Designing a nanobody against FliT from Enterobacter agglomerans

The surface covered by the binder lies on the flagellar protein FliT. It runs from the N-terminal tip along a helix bearing leucines and acidic side chains, and extends to neighbouring helical stretches with glutamines and arginines. The binder is a 122-residue nanobody with three binding loops, CDR1 to CDR3.

Target sequence: MPHNALLQTEDLLASSTELLAFATAEDWVNFGELMPQYMLRLQALCNVCFALNDPDAQAQIKPVMLRLQAQHDAVISHTRNRLDQLSYAVTSLQKSRNTARAYSDF

Starting nanobody: QVQLQESGGGLVQAGGSLRLSCAASGNLSGVFYEGWYRQAPGKEREFVAGIFSSGTTSYADSVKGRFTISRDNAKNTVYLQMNSLKPEDTAVYYCAVLKRRRGSLGGSEEYWGQGTQVTVSS

Numbering is sequential along each chain, with no antibody scheme applied. All structures and outcomes here are computed, and none has been checked by experiment. Each design makes replacements in the parent, the best nanobody so far, and is compared with it.

1. What happens with S58D in CDR2 and S104L in CDR3? Prediction: The design ranks better and becomes the parent. Both serines only graze the target. D58 now hydrogen-bonds to target Q60, and L104 rests against target P36 and L40. A carboxylate suits a glutamine amide and leucine suits a nonpolar patch, so either could contribute.

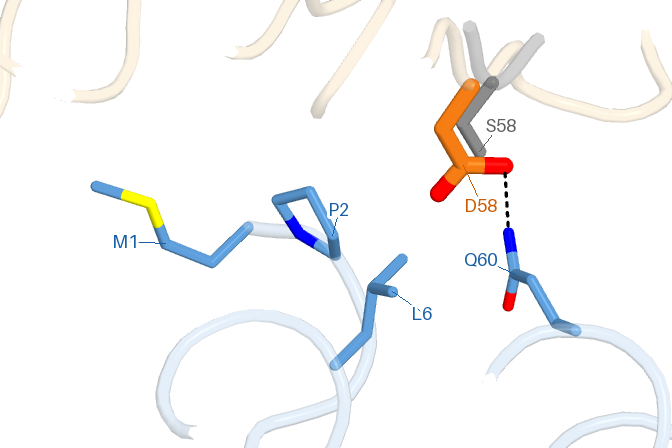
S58D near target P2, L6 and Q60, with the old side chain gray, the new one orange and target residues blue. Here and below, any dashes link polar atoms that lie close in one sampled model; the description keeps to bonds found in a majority of the models.

2. How does the parent respond to S54N in CDR2 with L98T and L104A in CDR3? Prediction: This design ranks far worse, and no reliable binding arrangement emerges. In the parent, S54 hydrogen-bonds to target E10, L98 touches target M1 and L7, and L104 covers target P36 and L40. All three sites change together, so the cause is unresolved.

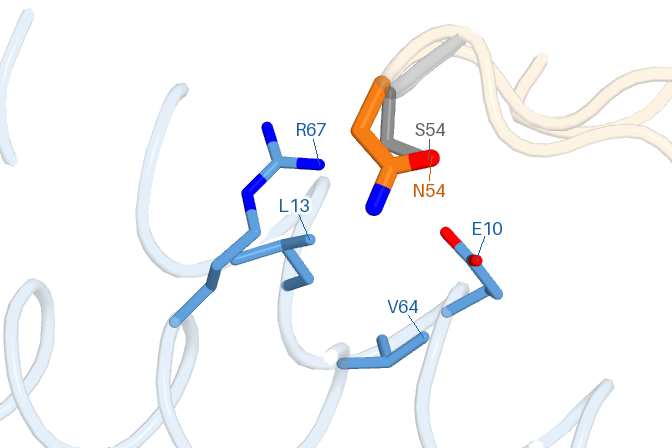
S54N overlaid on the parent's pose, near target E10, L13 and R67.

3. What do R101P and S108Y, both in CDR3, bring? Prediction: The result is a better predicted binder, and both are kept. P101 lies against target R41, replacing backbone hydrogen bonds to target Q37 and R41. Unlike the serine, Y108 reaches target D11, packing against it and forming a hydrogen bond. That added contact may help, as may removing a positive charge near the target arginine.

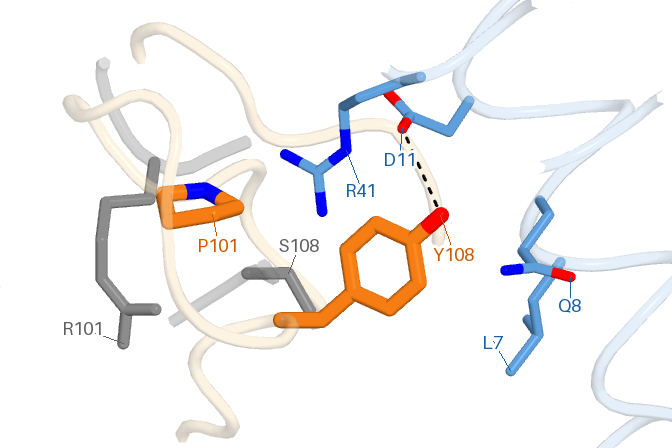
R101P and S108Y with target L7, D11 and R41.

4. What follows from F32L in CDR1 and L98F in CDR3? Prediction: The pair ranks far worse. L32 retains contact with target L7 and D11 and adds E10, but F98 meets target M1 instead of L7. Binder Y33 also loses target L7, and binder F47 loses target P2. Shape probably matters here, since both replacements remain hydrophobic.

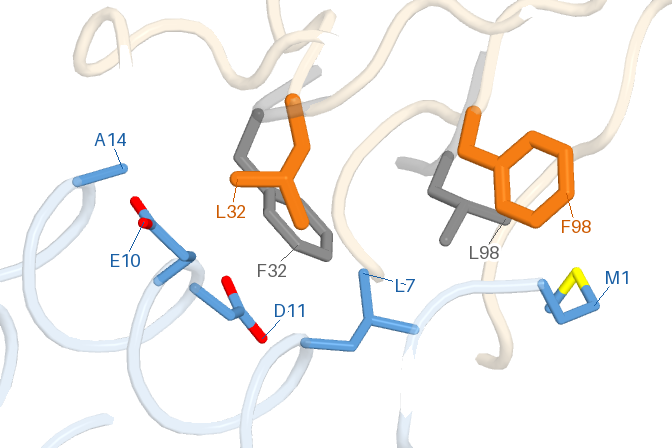
F32L and L98F with target M1, L7, E10 and D11.

5. How does CDR1 fare with S29Y, Y33F and E34M? Prediction: It yields a design that ranks better, and all three carry forward. Y29 lies against target E18 and hydrogen-bonds to it, where serine has no lasting contact. F33 keeps target P2 but lets go of L7, and neither residue at 34 steadily touches FliT. Tyrosine's reach is a plausible contributor, though it is not tested alone.

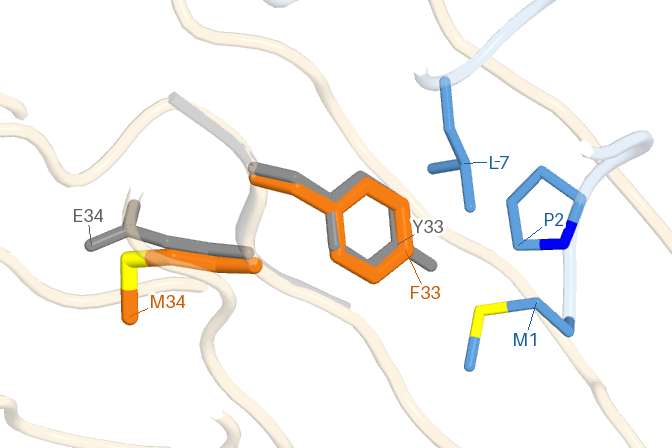
Y33F and E34M near target M1, P2 and L7.

6. What is the effect of F32W in CDR1 with S54M in CDR2? Prediction: This is a far poorer predicted binder. W32 touches the same target residues as phenylalanine. M54 reaches target L13 and T17 and makes a backbone hydrogen bond to R67, but gives up serine's bond to target E10. The new contacts may be a poor trade for that hydroxyl.

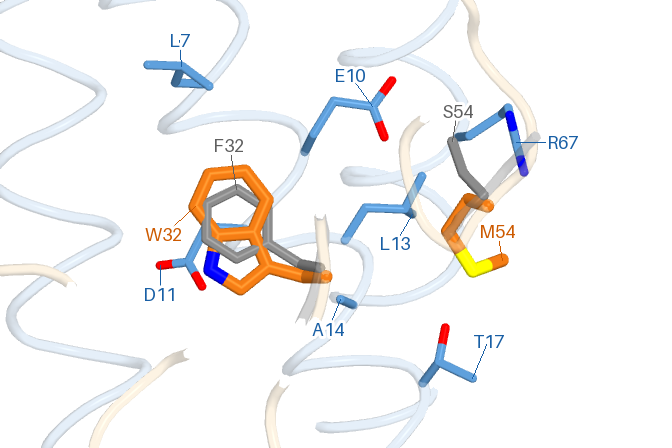
F32W and S54M with target E10, L13, T17 and R67.

7. What about tyrosines in CDR1 and CDR2, F32Y and S53Y? Prediction: The design ranks worse. Y32 stays against target E10 and D11 but loses L7, while Y53 only brushes target A14 and T17. The extra hydroxyl at 32 may shift the ring away from its leucine partner.

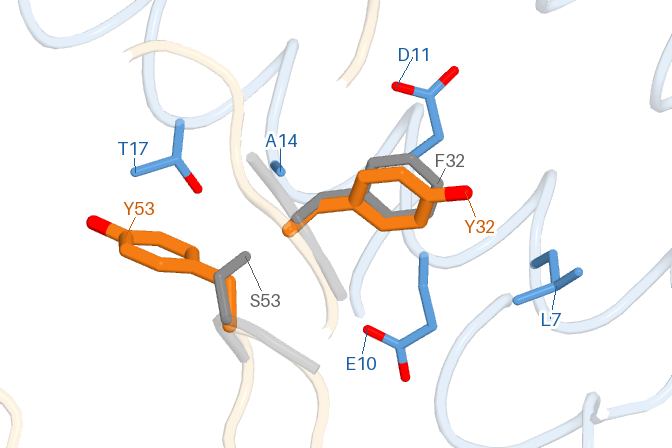
F32Y and S53Y with target L7, E10, A14 and T17.

8. Where do S53W in CDR2 and L98I and E110Y in CDR3 lead? Prediction: The ranking is about the same, so the parent stays. W53 gains contact with target T17, I98 loosens the contact with target L7, and Y110 skims target M1 and L7. Gains and losses may cancel, or each may be small.

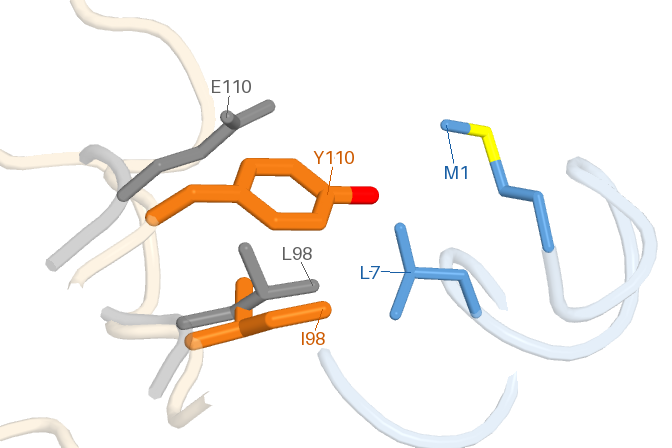
L98I and E110Y beside target M1 and L7.

9. How do F52V and T56Y in CDR2 combine with P101Y in CDR3? Prediction: They rank far worse, leaving the binder's placement uncertain. The parent's F52 spans target P2, L6, L7 and E10, T56 hydrogen-bonds to target E10, and P101 meets target R41. Valine probably cannot cover the ring's area, and either tyrosine might crowd its site.

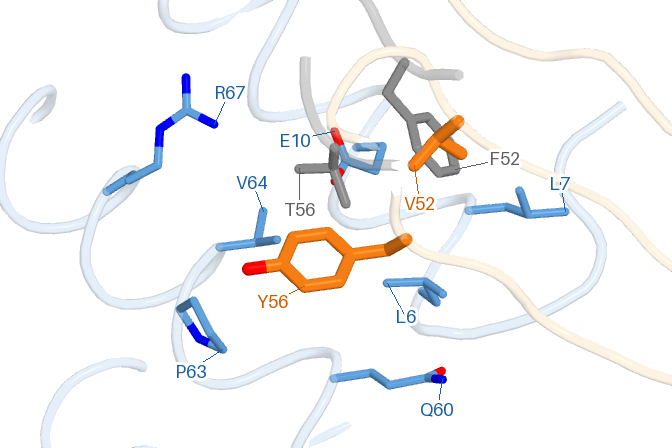
F52V and T56Y near target L6, L7, E10 and R67.

10. What comes of two CDR3 methionines, L98M and R100M? Prediction: A far poorer predicted binder results, with no dependable pose. In the parent, L98 touches target L7, and R100 forms a salt bridge with target E18 despite sitting near the like-charged R41. Neutral methionine cannot make that bridge, which may explain part of the drop.

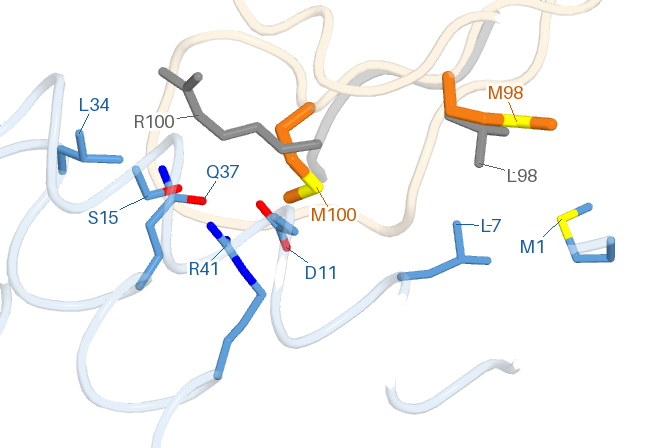
R100M and L98M overlaid on the parent's pose, near target L7, D11, S15 and R41.

11. What happens with Y29S in CDR1, T57I in CDR2 and Y108S in CDR3? Prediction: The design ranks far worse. The serines lose the tyrosines' hydrogen bonds and packing at target E18 and D11, while position 57 remains without steady contact. Binder F32 and L98 also release target L7. Serine seems too short to stand in at one or both sites.

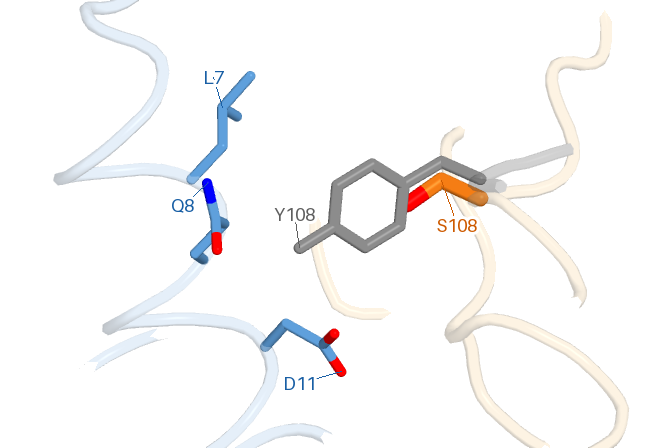
Y108S near target L7, Q8 and D11.

12. How does S54I in CDR2 fare with P101Q and G103L in CDR3? Prediction: The combination ranks far worse. I54 presses against target E10, L13 and V64 but cannot supply serine's hydrogen bond. Q101 loses target R41, while L103 gains target F22 and N30. As in design 6, nonpolar contacts may fail to make up for the hydroxyl at 54.

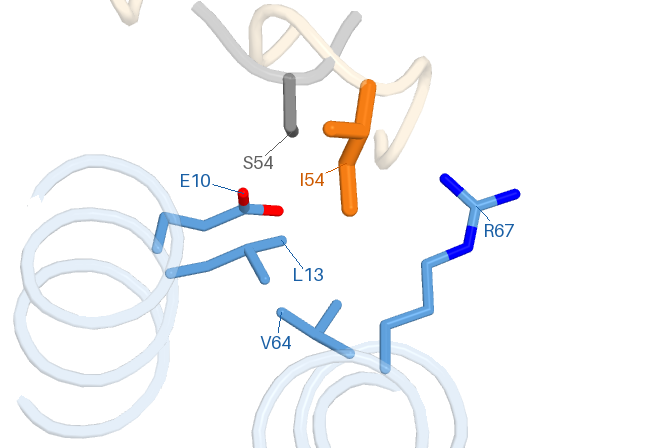
S54I among target E10, L13, V64 and R67.

13. What do T56R in CDR2 and L104H and Y108N in CDR3 do? Prediction: They give a far poorer predicted binder that cannot be placed with confidence. The replaced side chains bond to target E10, cover Q37 and L40, and bond to D11, respectively. Arginine complements glutamate in charge, but may be too long for threonine's place.

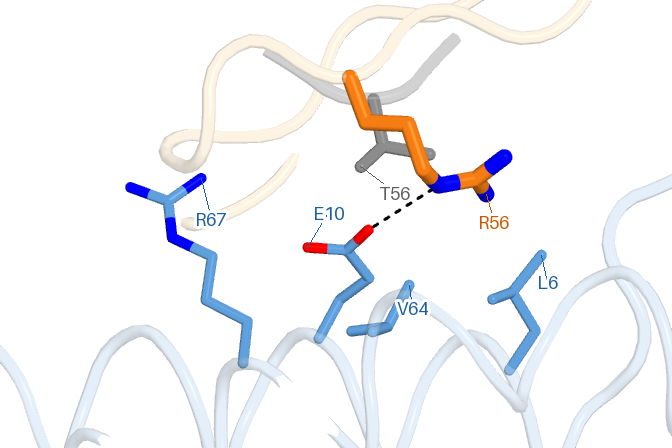
T56R near target L6, E10, V64 and R67.

14. What is the outcome of F52L and S53I in CDR2? Prediction: This design ranks far worse and lacks a convincing pose. The parent's S53 hardly touches target A14, whereas F52 lies across target P2, L6, L7 and E10. Together with design 9, this suggests a need for the broad ring, although isoleucine could also disturb the loop.

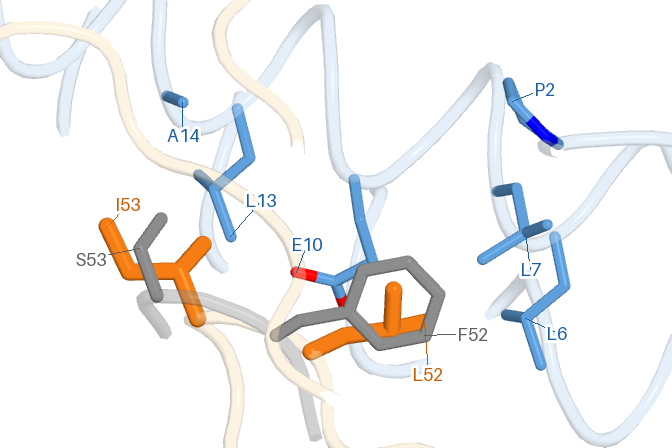
F52L and S53I near target P2, L6, L7, E10 and A14.

15. How do Y29R in CDR1 and L104G in CDR3 compare with the parent? Prediction: They rank about level with it and are not adopted. R29 hydrogen-bonds to target N30 in place of E18, and G104 gives up the packing on target Q37 and L40. Neither parent side chain appears indispensable, although the effects could offset each other.

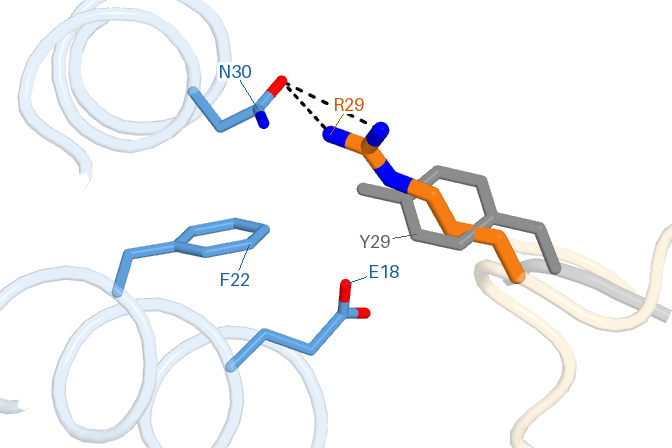
Y29R with target E18, F22 and N30.

16. What if Y29R is joined by G103S and L104S in CDR3? Prediction: The ranking is essentially unchanged, and the parent remains. R29 again bonds to target N30 and now lies against F22. S103 makes no lasting contact, while S104 still reaches target L40. Position 104 thus seems able to accept small residues.

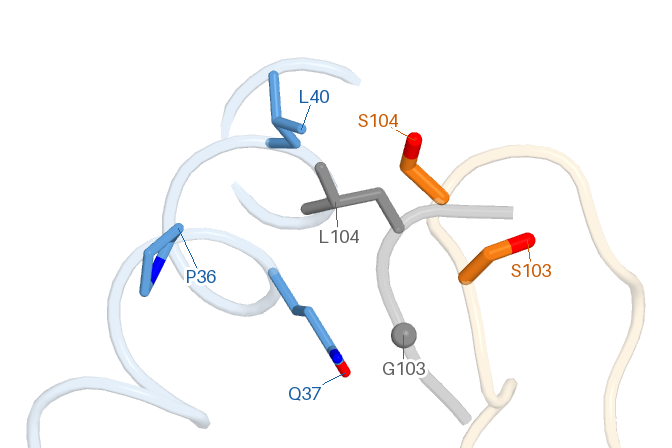
L104S and G103S near target P36, Q37 and L40.

17. What results from two CDR2 glutamates, S53E and D58E? Prediction: The design is a poorer predicted binder. E53, like serine, just grazes target A14. E58 preserves the contact with target L6 and the hydrogen bond to Q60. The contacts do not explain the decline, though added negative charge near an acidic helix may contribute.

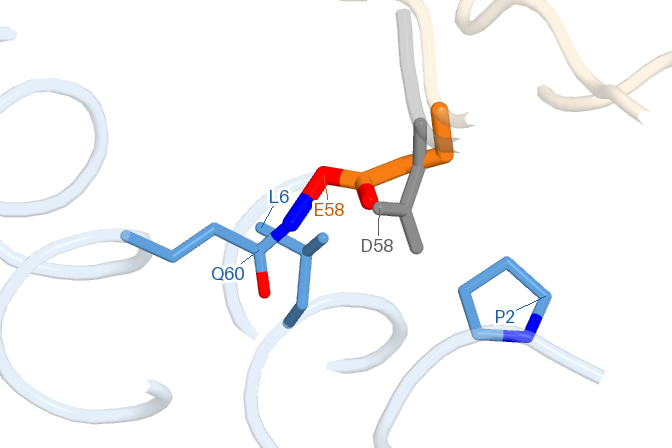
D58E with target P2, L6 and Q60.

The best nanobody overall is design 5, which carries S29Y, Y33F, E34M, S58D, R101P, S104L and S108Y. It ranks far better than the start, and its predicted interface is moderately confident.

Final nanobody: QVQLQESGGGLVQAGGSLRLSCAASGNLYGVFFMGWYRQAPGKEREFVAGIFSSGTTDYADSVKGRFTISRDNAKNTVYLQMNSLKPEDTAVYYCAVLKRPRGLLGGYEEYWGQGTQVTVSS

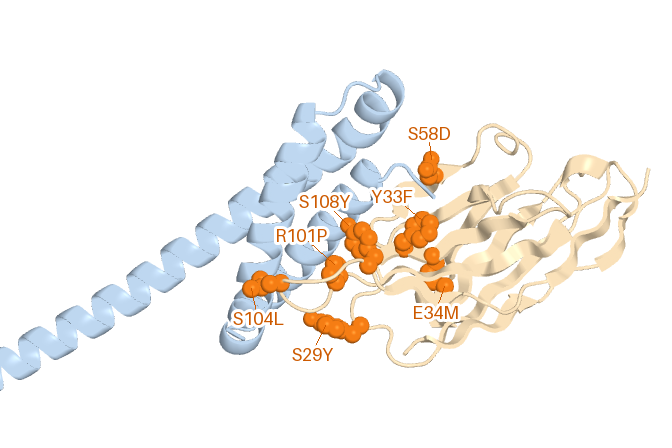
The final complex, with FliT pale blue, the nanobody pale orange and side chains that differ from the start as orange spheres.

What does FliT want from a binder? Since replacements always come in groups, preferences at single positions are inferences. The predictions favor a hydrophobic cover over target M1, P2, L6 and L7, built from binder F32, F52 and L98 with help from F33 and the framework's Y37 and F47. Around it they favor polar partners for the target's acids: small hydroxyl side chains at binder 54 and 56 for E10, tyrosine at 108 for D11, and arginine at 100 for E18. Binder D58 suits target Q60, and binder P101 suits target R41.

There is more freedom at binder 29, where tyrosine or arginine can serve, and at 104, where leucine, glycine and serine all appear in similarly ranked designs. The predictions argue against replacing the phenylalanines at 32 and 52, enlarging 54 or 56, removing the charge at 100, or shortening 108, even when the design gains nonpolar contacts elsewhere.